# Mutational analysis of a minibinder against a type 11 methyltransferase

The target was methyltransferase type 11 from Flavobacteriaceae.

Target sequence (possibly a single domain of the protein): MVEVFKTNVSTVRQVERMIKILQLYFSDCHINFDLEDCDRILRMEGNRENFDLTSNVLLQEGYLCEKL

Starting binder sequence: MSELQRRVIEKLERLSDEQFRQVGRIALYKAGARNGFWPPRLFRSPSMEDKEDLRRAVEENGGKVPVYDEDGNERFEFDLRDILEVIERILSR

Here is the predicted structure of the unmutated complex.
Amino acid sequence: MVEVFKTNVSTVRQVERMIKILQLYFSDCHINFDLEDCDRILRMEGNRENFDLTSNVLLQEGYLCEKL
Amino acid sequence: MSELQRRVIEKLERLSDEQFRQVGRIALYKAGARNGFWPPRLFRSPSMEDKEDLRRAVEENGGKVPVYDEDGNERFEFDLRDILEVIERILSR
């Protein structure tokens, strides 16, 4: 399954930290950010029924996250 | 024309032009990732530039919606099922 999110994560350091945290919840999933996109796109790919918990994880770290 | 193609046309009519642009953008990111390209932001799909382009692709070109890289090489085609899913998500908001 593939899901994409609009975020306000803005720096490479923030991405590196968020990937580590997201991997705790979504082990064995592919996680990518596109910081050059105006919406700072986050992609979640893996063998899951959904990625809806992603928004809660980002919010806990202080980031906005909207499923697209 | 197939049932999938008819459903795409039917739902497409309900989108505003701005909503359609969002459909194209979301579909591109999801499809690019599935086809091993990330980030696909610079890829182009002439059949997805506006609603009339997609209507024409479905009605006149068998539902083929190719995606090209910056150099003009076709890298993949959109799956109409994925496009329909994004349309329906946008319309449900």

All structures and binding effects described here were computed, and none was measured.

## 1. Mutant W38F/P39N

The loop mutations W38F and P39N lowered computed binding relative to the starting design, which remained the parent. Binder Trp38 had rested against target Asn32, Phe33, Asp34, Ile41 and Arg43, while Pro39 touched the same aspartate. The mutant could not be placed reliably on the target. A smaller ring and a more flexible loop may both have contributed.

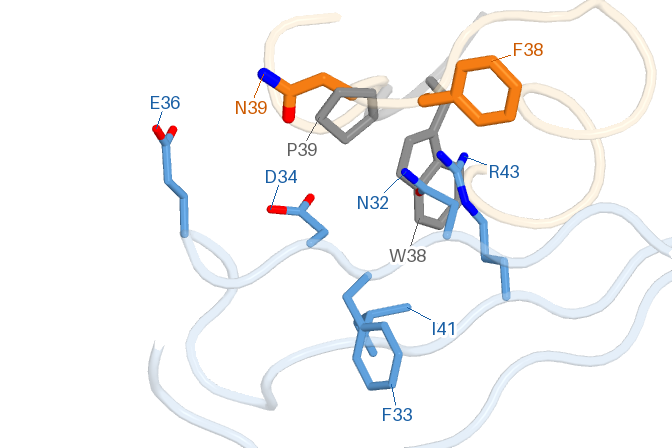
W38F and P39N, with old side chains in gray, new ones in orange, and target Asn32, Phe33, Asp34, Glu36, Ile41 and Arg43 in blue. Only one of the repeated predictions is pictured each time, with dashes for its possible hydrogen bonds; a bond that most other predictions lack is treated as absent in the text.

## 2. Mutant Y29N/R89S

With Y29N in helix 2 and R89S in helix 4, the binder underperformed the parent in silico. Its Tyr29 had hydrogen-bonded to target Asp34 and Asp37 and lain against Ile41. Its Arg89 had formed a salt bridge with target Glu3 and a hydrogen bond to the Leu68 backbone. No dependable binding mode emerged, possibly because both replacements were too short to reach these partners.

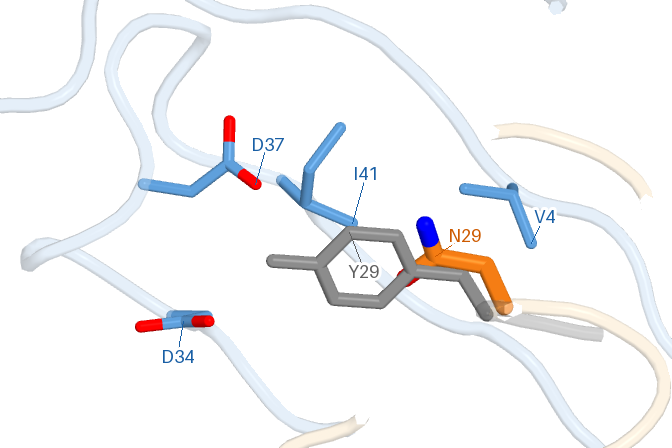
Y29N beside target Val4, Asp34, Asp37 and Ile41.

## 3. Mutant Y29K/W38N

The combination of Y29K and W38N was disfavored by the calculation. It removed the binder's aromatic rings from the target surface around Asp34 and Ile41, and the resulting complex was uncertain. Lysine could in principle pair with the target's aspartates, but any such attraction apparently did not compensate.

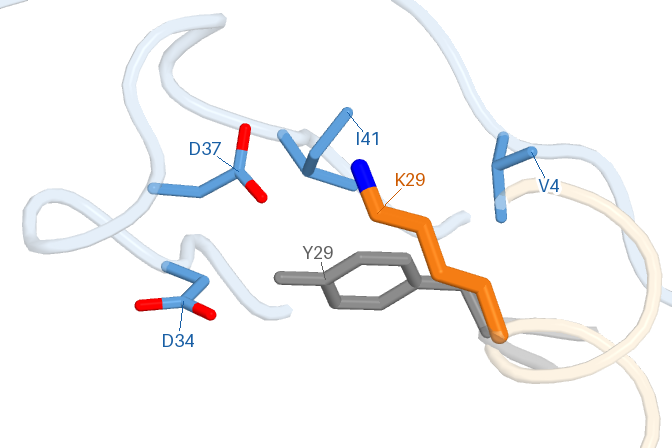
Y29K, superimposed on the parent's pose, with target Val4, Asp34, Asp37 and Ile41.

## 4. Mutant F37I

The loop mutation F37I raised computed binding, and this mutant became the parent. Binder Phe37 had made no persistent contact, whereas Ile37 formed a backbone hydrogen bond to target Arg43. Binder Tyr29 and Ala33 also gained contact with target Val4 and Val2, respectively, although binder Pro39 left target Asp34. Because the new bond involved the main chain, the β-branched isoleucine may have acted by shaping the loop.

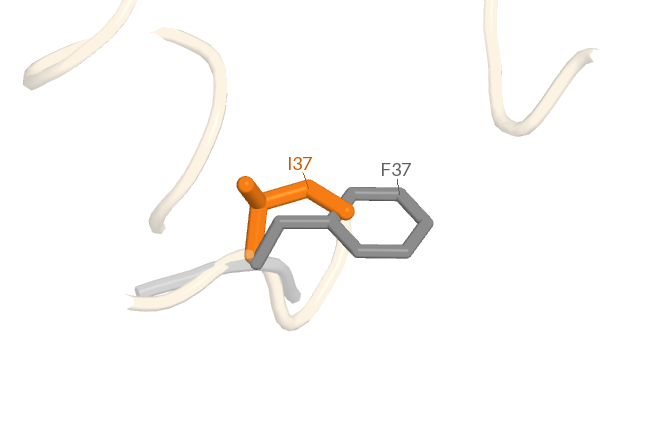
F37I, with no target residue near enough to be drawn.

## 5. Mutant M48E/I90V

Carrying M48E in a loop and I90V in helix 4, this mutant came out behind in the prediction and was dropped. Neither original residue had consistently touched the target, and the mutant's placement was unreliable, so the contacts offered no explanation.

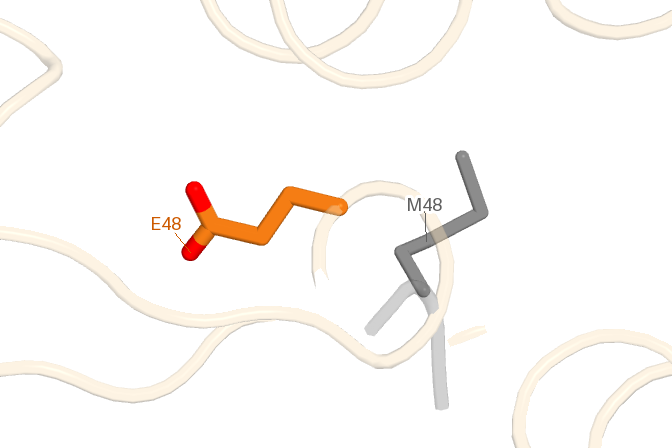
M48E, overlaid on the parent's pose, with no target residue within drawing range.

## 6. Mutant I26K/R89H

I26K in helix 2 and R89H in helix 4 made the design less likely to bind, by the model. Both positions had engaged the target's last residue, Leu68: binder Ile26 through nonpolar contact, and binder Arg89 through a hydrogen bond to its backbone. The mutant had no well-defined orientation. Lysine probably suited the leucine poorly, and the shorter, mostly neutral histidine was unlikely to preserve the salt bridge to target Glu3.

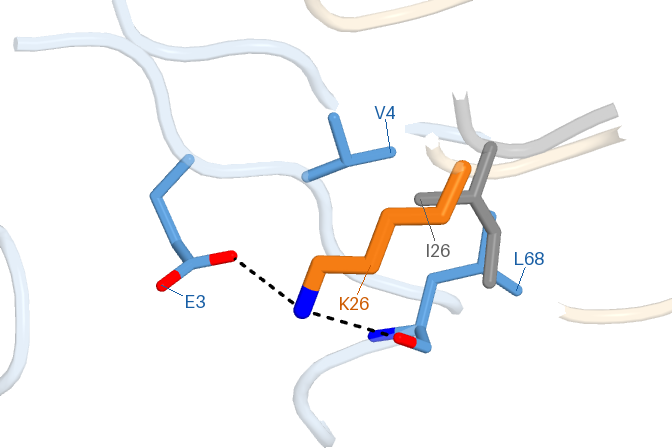
I26K near target Glu3, Val4 and Leu68.

## 7. Mutant I37N/R81K

When I37N in the loop was paired with R81K in helix 4, computed binding went down. Binder position 81 had no lasting contact before or after, but Asn37 lacked the backbone hydrogen bond to target Arg43. The binder shifted, separating its Lys30 from target Val4 and its Ala33 from target Val2 and Arg43. This was consistent with a loop-shaping role for Ile37, although an effect of R81K could not be excluded.

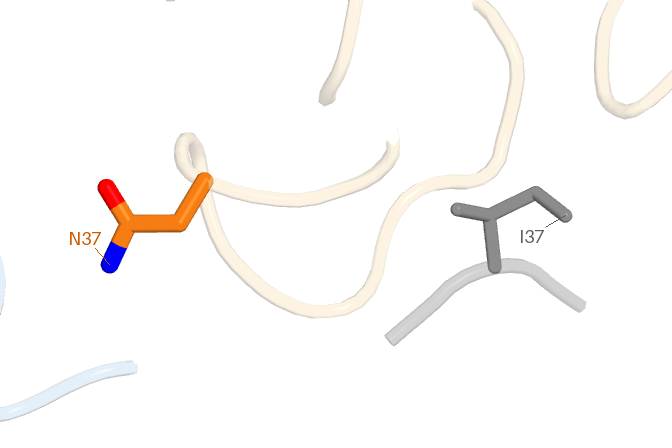
I37N, with the parent laid onto the mutant's pose and no target residue close enough to show.

## 8. Mutant Y29W/R41Y

Y29W in helix 2, together with R41Y in the loop, was strongly disfavored by the calculation. Binder Arg41 had formed salt bridges with target Asp34 and Glu36, next to the hydrogen bonds made by binder Tyr29. The new contacts could not be assigned with confidence. Losing both a positive charge and a well-placed hydroxyl plausibly left this acidic patch short of partners, and tryptophan may also have been too bulky.

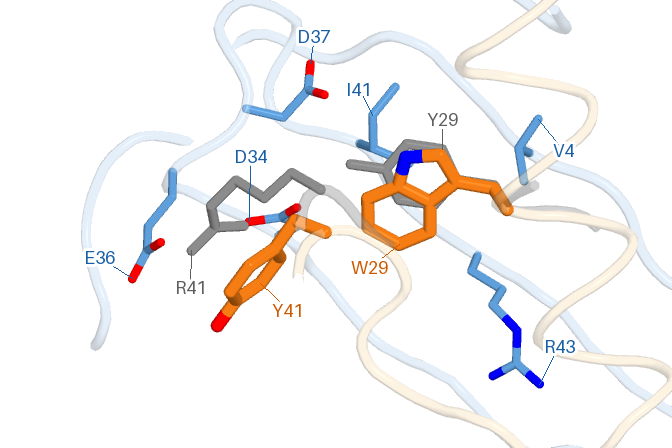
Y29W and R41Y among target Val4, Asp34, Glu36, Asp37, Ile41 and Arg43.

## 9. Mutant R25S

The helix 2 mutant R25S underperformed in silico. Binder Arg25 had paired with Asp37 and Asp39 in the target's acidic loop, and without it the model found no convincing arrangement. Serine has neither arginine's charge nor its reach, so this single mutation suggested that the salt bridges mattered.

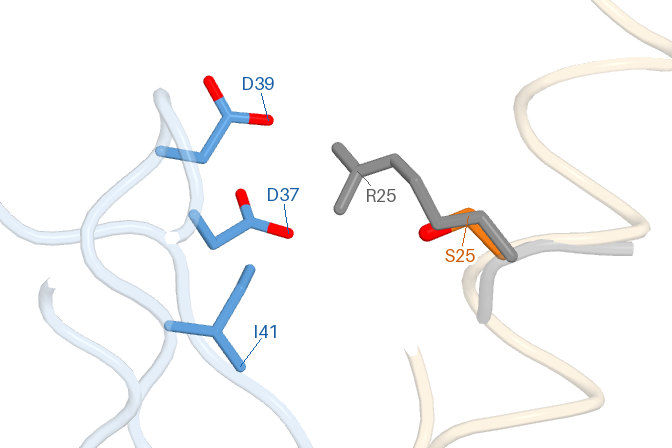
R25S opposite target Asp37, Asp39 and Ile41.

## 10. Mutant W38H/R89N

With W38H and R89N, computed binding fell sharply. Binder Trp38 had covered target Asn32, Phe33, Asp34 and Arg43, while binder Arg89 had held target Glu3 and Leu68. The mutant's position was unresolved. A smaller, more polar ring and a short neutral amide may have undermined separate parts of the interface at once.

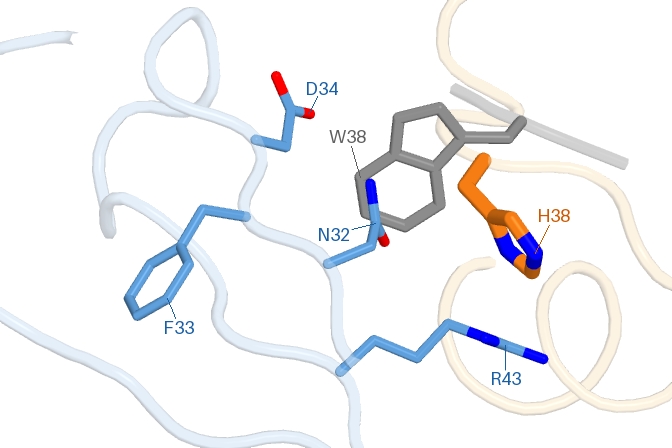
W38H with target Asn32, Phe33, Asp34 and Arg43.

## 11. Mutant K30M/E85R

Carrying K30M in helix 2 and E85R in helix 4, this mutant came out far ahead in the prediction and became the parent. Binder Lys30 had lain against target Val2 and Val4 while forming a salt bridge with Glu3. Met30 kept the valine contacts. Binder Arg85, replacing a glutamate with no regular partner on the target, now paired with Glu3 and hydrogen-bonded to the Val2 backbone.

Nearby, binder Arg34 and Trp38 reached target Val2 and Val4, respectively, in place of binder Ala33 and Tyr29. Ala33 also took over from Tyr29 in making a backbone hydrogen bond to target Arg43. The gain may have come from a division of labor, with a nonpolar side chain on the valines and a separate cation at the glutamate, but neither mutation was tested alone.

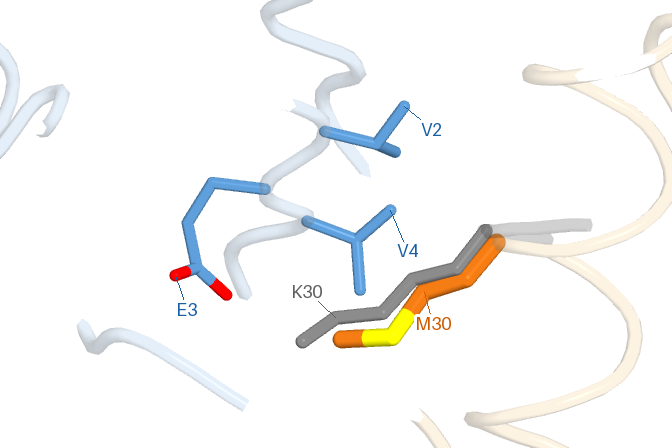
K30M alongside target Val2, Glu3 and Val4.

## 12. Mutant I87A/S92A

With I87A and S92A, both in helix 4, the binder outperformed the parent in silico and replaced it. Neither position engaged the target consistently before or after, leaving the result unexplained by contacts. Alanine's preference for helices was one possible cause.

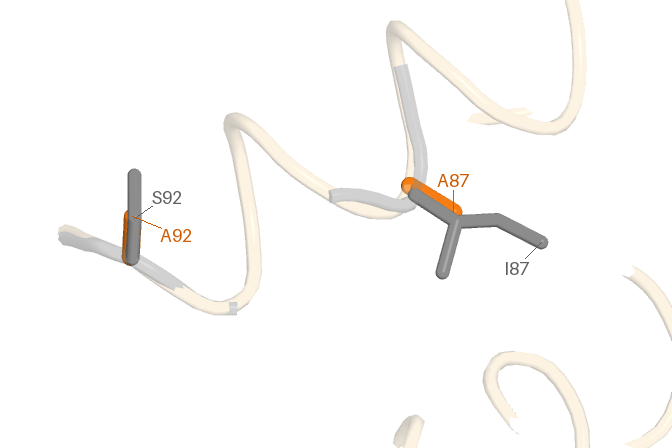
I87A and S92A, with no target residue close enough to appear.

## 13. Mutant Y29E/R89Y

Y29E and R89Y made the design much less likely to bind, by the model. Binder Tyr29 had contacted target Asp34, Asp37 and Ile41, and a glutamate there would be expected to repel the aspartates. Binder Arg89 had engaged target Glu3 and Leu68 while lying close to the like-charged Lys67. Tyrosine would relieve that repulsion but forfeit the salt bridge. No trustworthy complex was obtained to distinguish these effects.

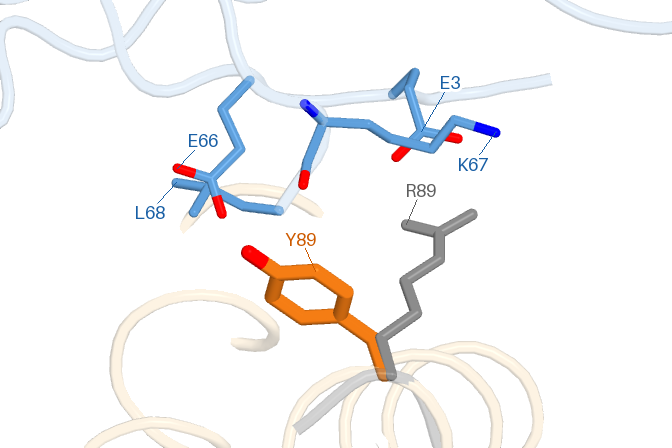
R89Y, superimposed on the parent's pose, with target Glu3, Glu66, Lys67 and Leu68.

## 14. Mutant R34F

R34F in helix 2 sent computed binding steeply down. Binder Arg34 had touched target Val2, whereas Phe34 lay against target Asn32, Asp34 and Arg43. Binder Trp38 lost target Val4 and Ile41, although binder Tyr29 regained Val4. Backbone hydrogen bonding to target Arg43 passed from binder Ala33 to Tyr29 and Met30. The new ring may have competed with Trp38 for the same surface, so that its added contacts came at a net cost.

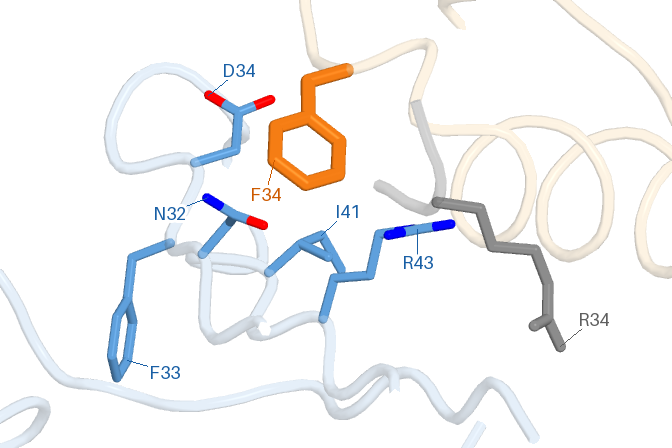
R34F, with the parent laid onto the mutant's pose, near target Asn32, Phe33, Asp34, Ile41 and Arg43.

## 15. Mutant M30L

The helix 2 mutant M30L finished far behind the parent in the prediction. Leucine still touched target Val2 and Val4, but binder Arg85 lost its hydrogen bond to the Val2 backbone. The branched side chain may have fitted less well than flexible methionine, though this small change in contacts hardly accounted for so large an effect.

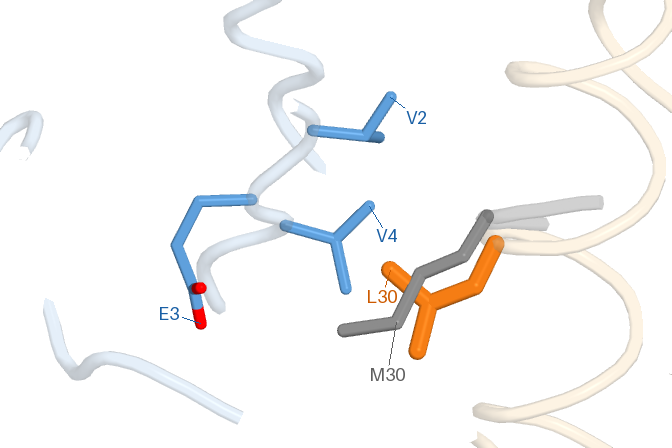
M30L next to target Val2, Glu3 and Val4.

## 16. Mutant R34E

The charge reversal R34E was heavily disfavored by the calculation. Binder Glu34 still touched target Val2, which gained contact with binder Ala33 but lost it with Met30. Ala33 also lost its backbone hydrogen bond to target Arg43, and binder Trp38 left target Val4. Repulsion from nearby target Glu45 may have contributed, but it could not explain the result with neutral phenylalanine. Both replacements disturbed Ala33 and Trp38, suggesting that arginine helped keep these neighbors in place.

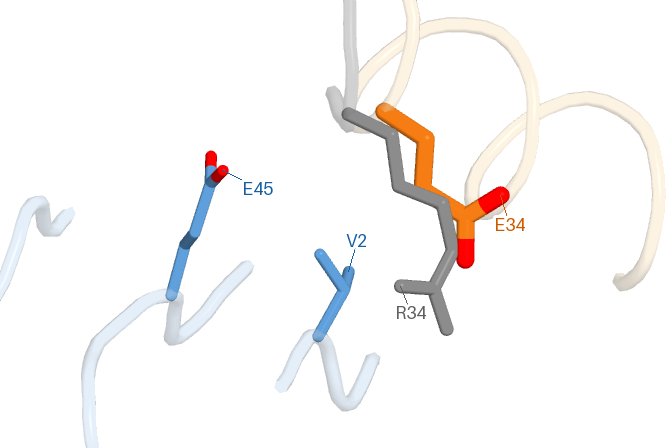
R34E with target Val2 and Glu45.

## Final design and target preferences

Mutant 12 was the best design overall. It carried K30M, F37I, E85R, I87A and S92A, and its predicted binding was far better than that of the starting design, with a confidently modelled interface.

Final binder sequence: MSELQRRVIEKLERLSDEQFRQVGRIALYMAGARNGIWPPRLFRSPSMEDKEDLRRAVEENGGKVPVYDEDGNERFEFDLRDILRVAERILAR

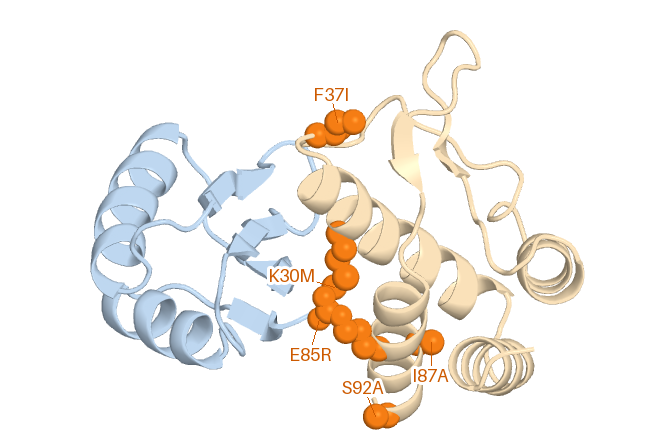
The whole final complex, with the target in pale blue, the binder in pale orange, and side chains that differ from the start as orange spheres.

The predictions favored a binder that covered the target's exposed strands with aromatic and nonpolar side chains and met the surrounding acids with arginines. At the center, binder Trp38 spread across target Val4, Asn32, Phe33, Asp34, Ile41 and Arg43. Binder Tyr29 combined contact with target Ile41 and hydrogen bonds to Asp34 and Asp37. Binder Met30 covered target Val2 and Val4, and binder Ile26 met target Leu68.

Around this center, binder Arg25 and Arg41 paired with the target's acidic stretch from Asp34 to Asp39. Binder Arg85 and Arg89 paired with target Glu3, and the binder's untested Arg93 with target Glu66.

Single mutations gave the clearest support for arginine at binder positions 25 and 34, methionine over leucine at 30, and isoleucine at 37. The evidence for positions 26, 29, 38, 41, 85 and 89, and for the alanines at 87 and 92, came only from paired mutations. On that basis, the predictions favored keeping Tyr29, Trp38 and the interfacial arginines, and avoiding a smaller side chain at 38, a charge at 26 or 29, and an acid or a competing aromatic ring at 34.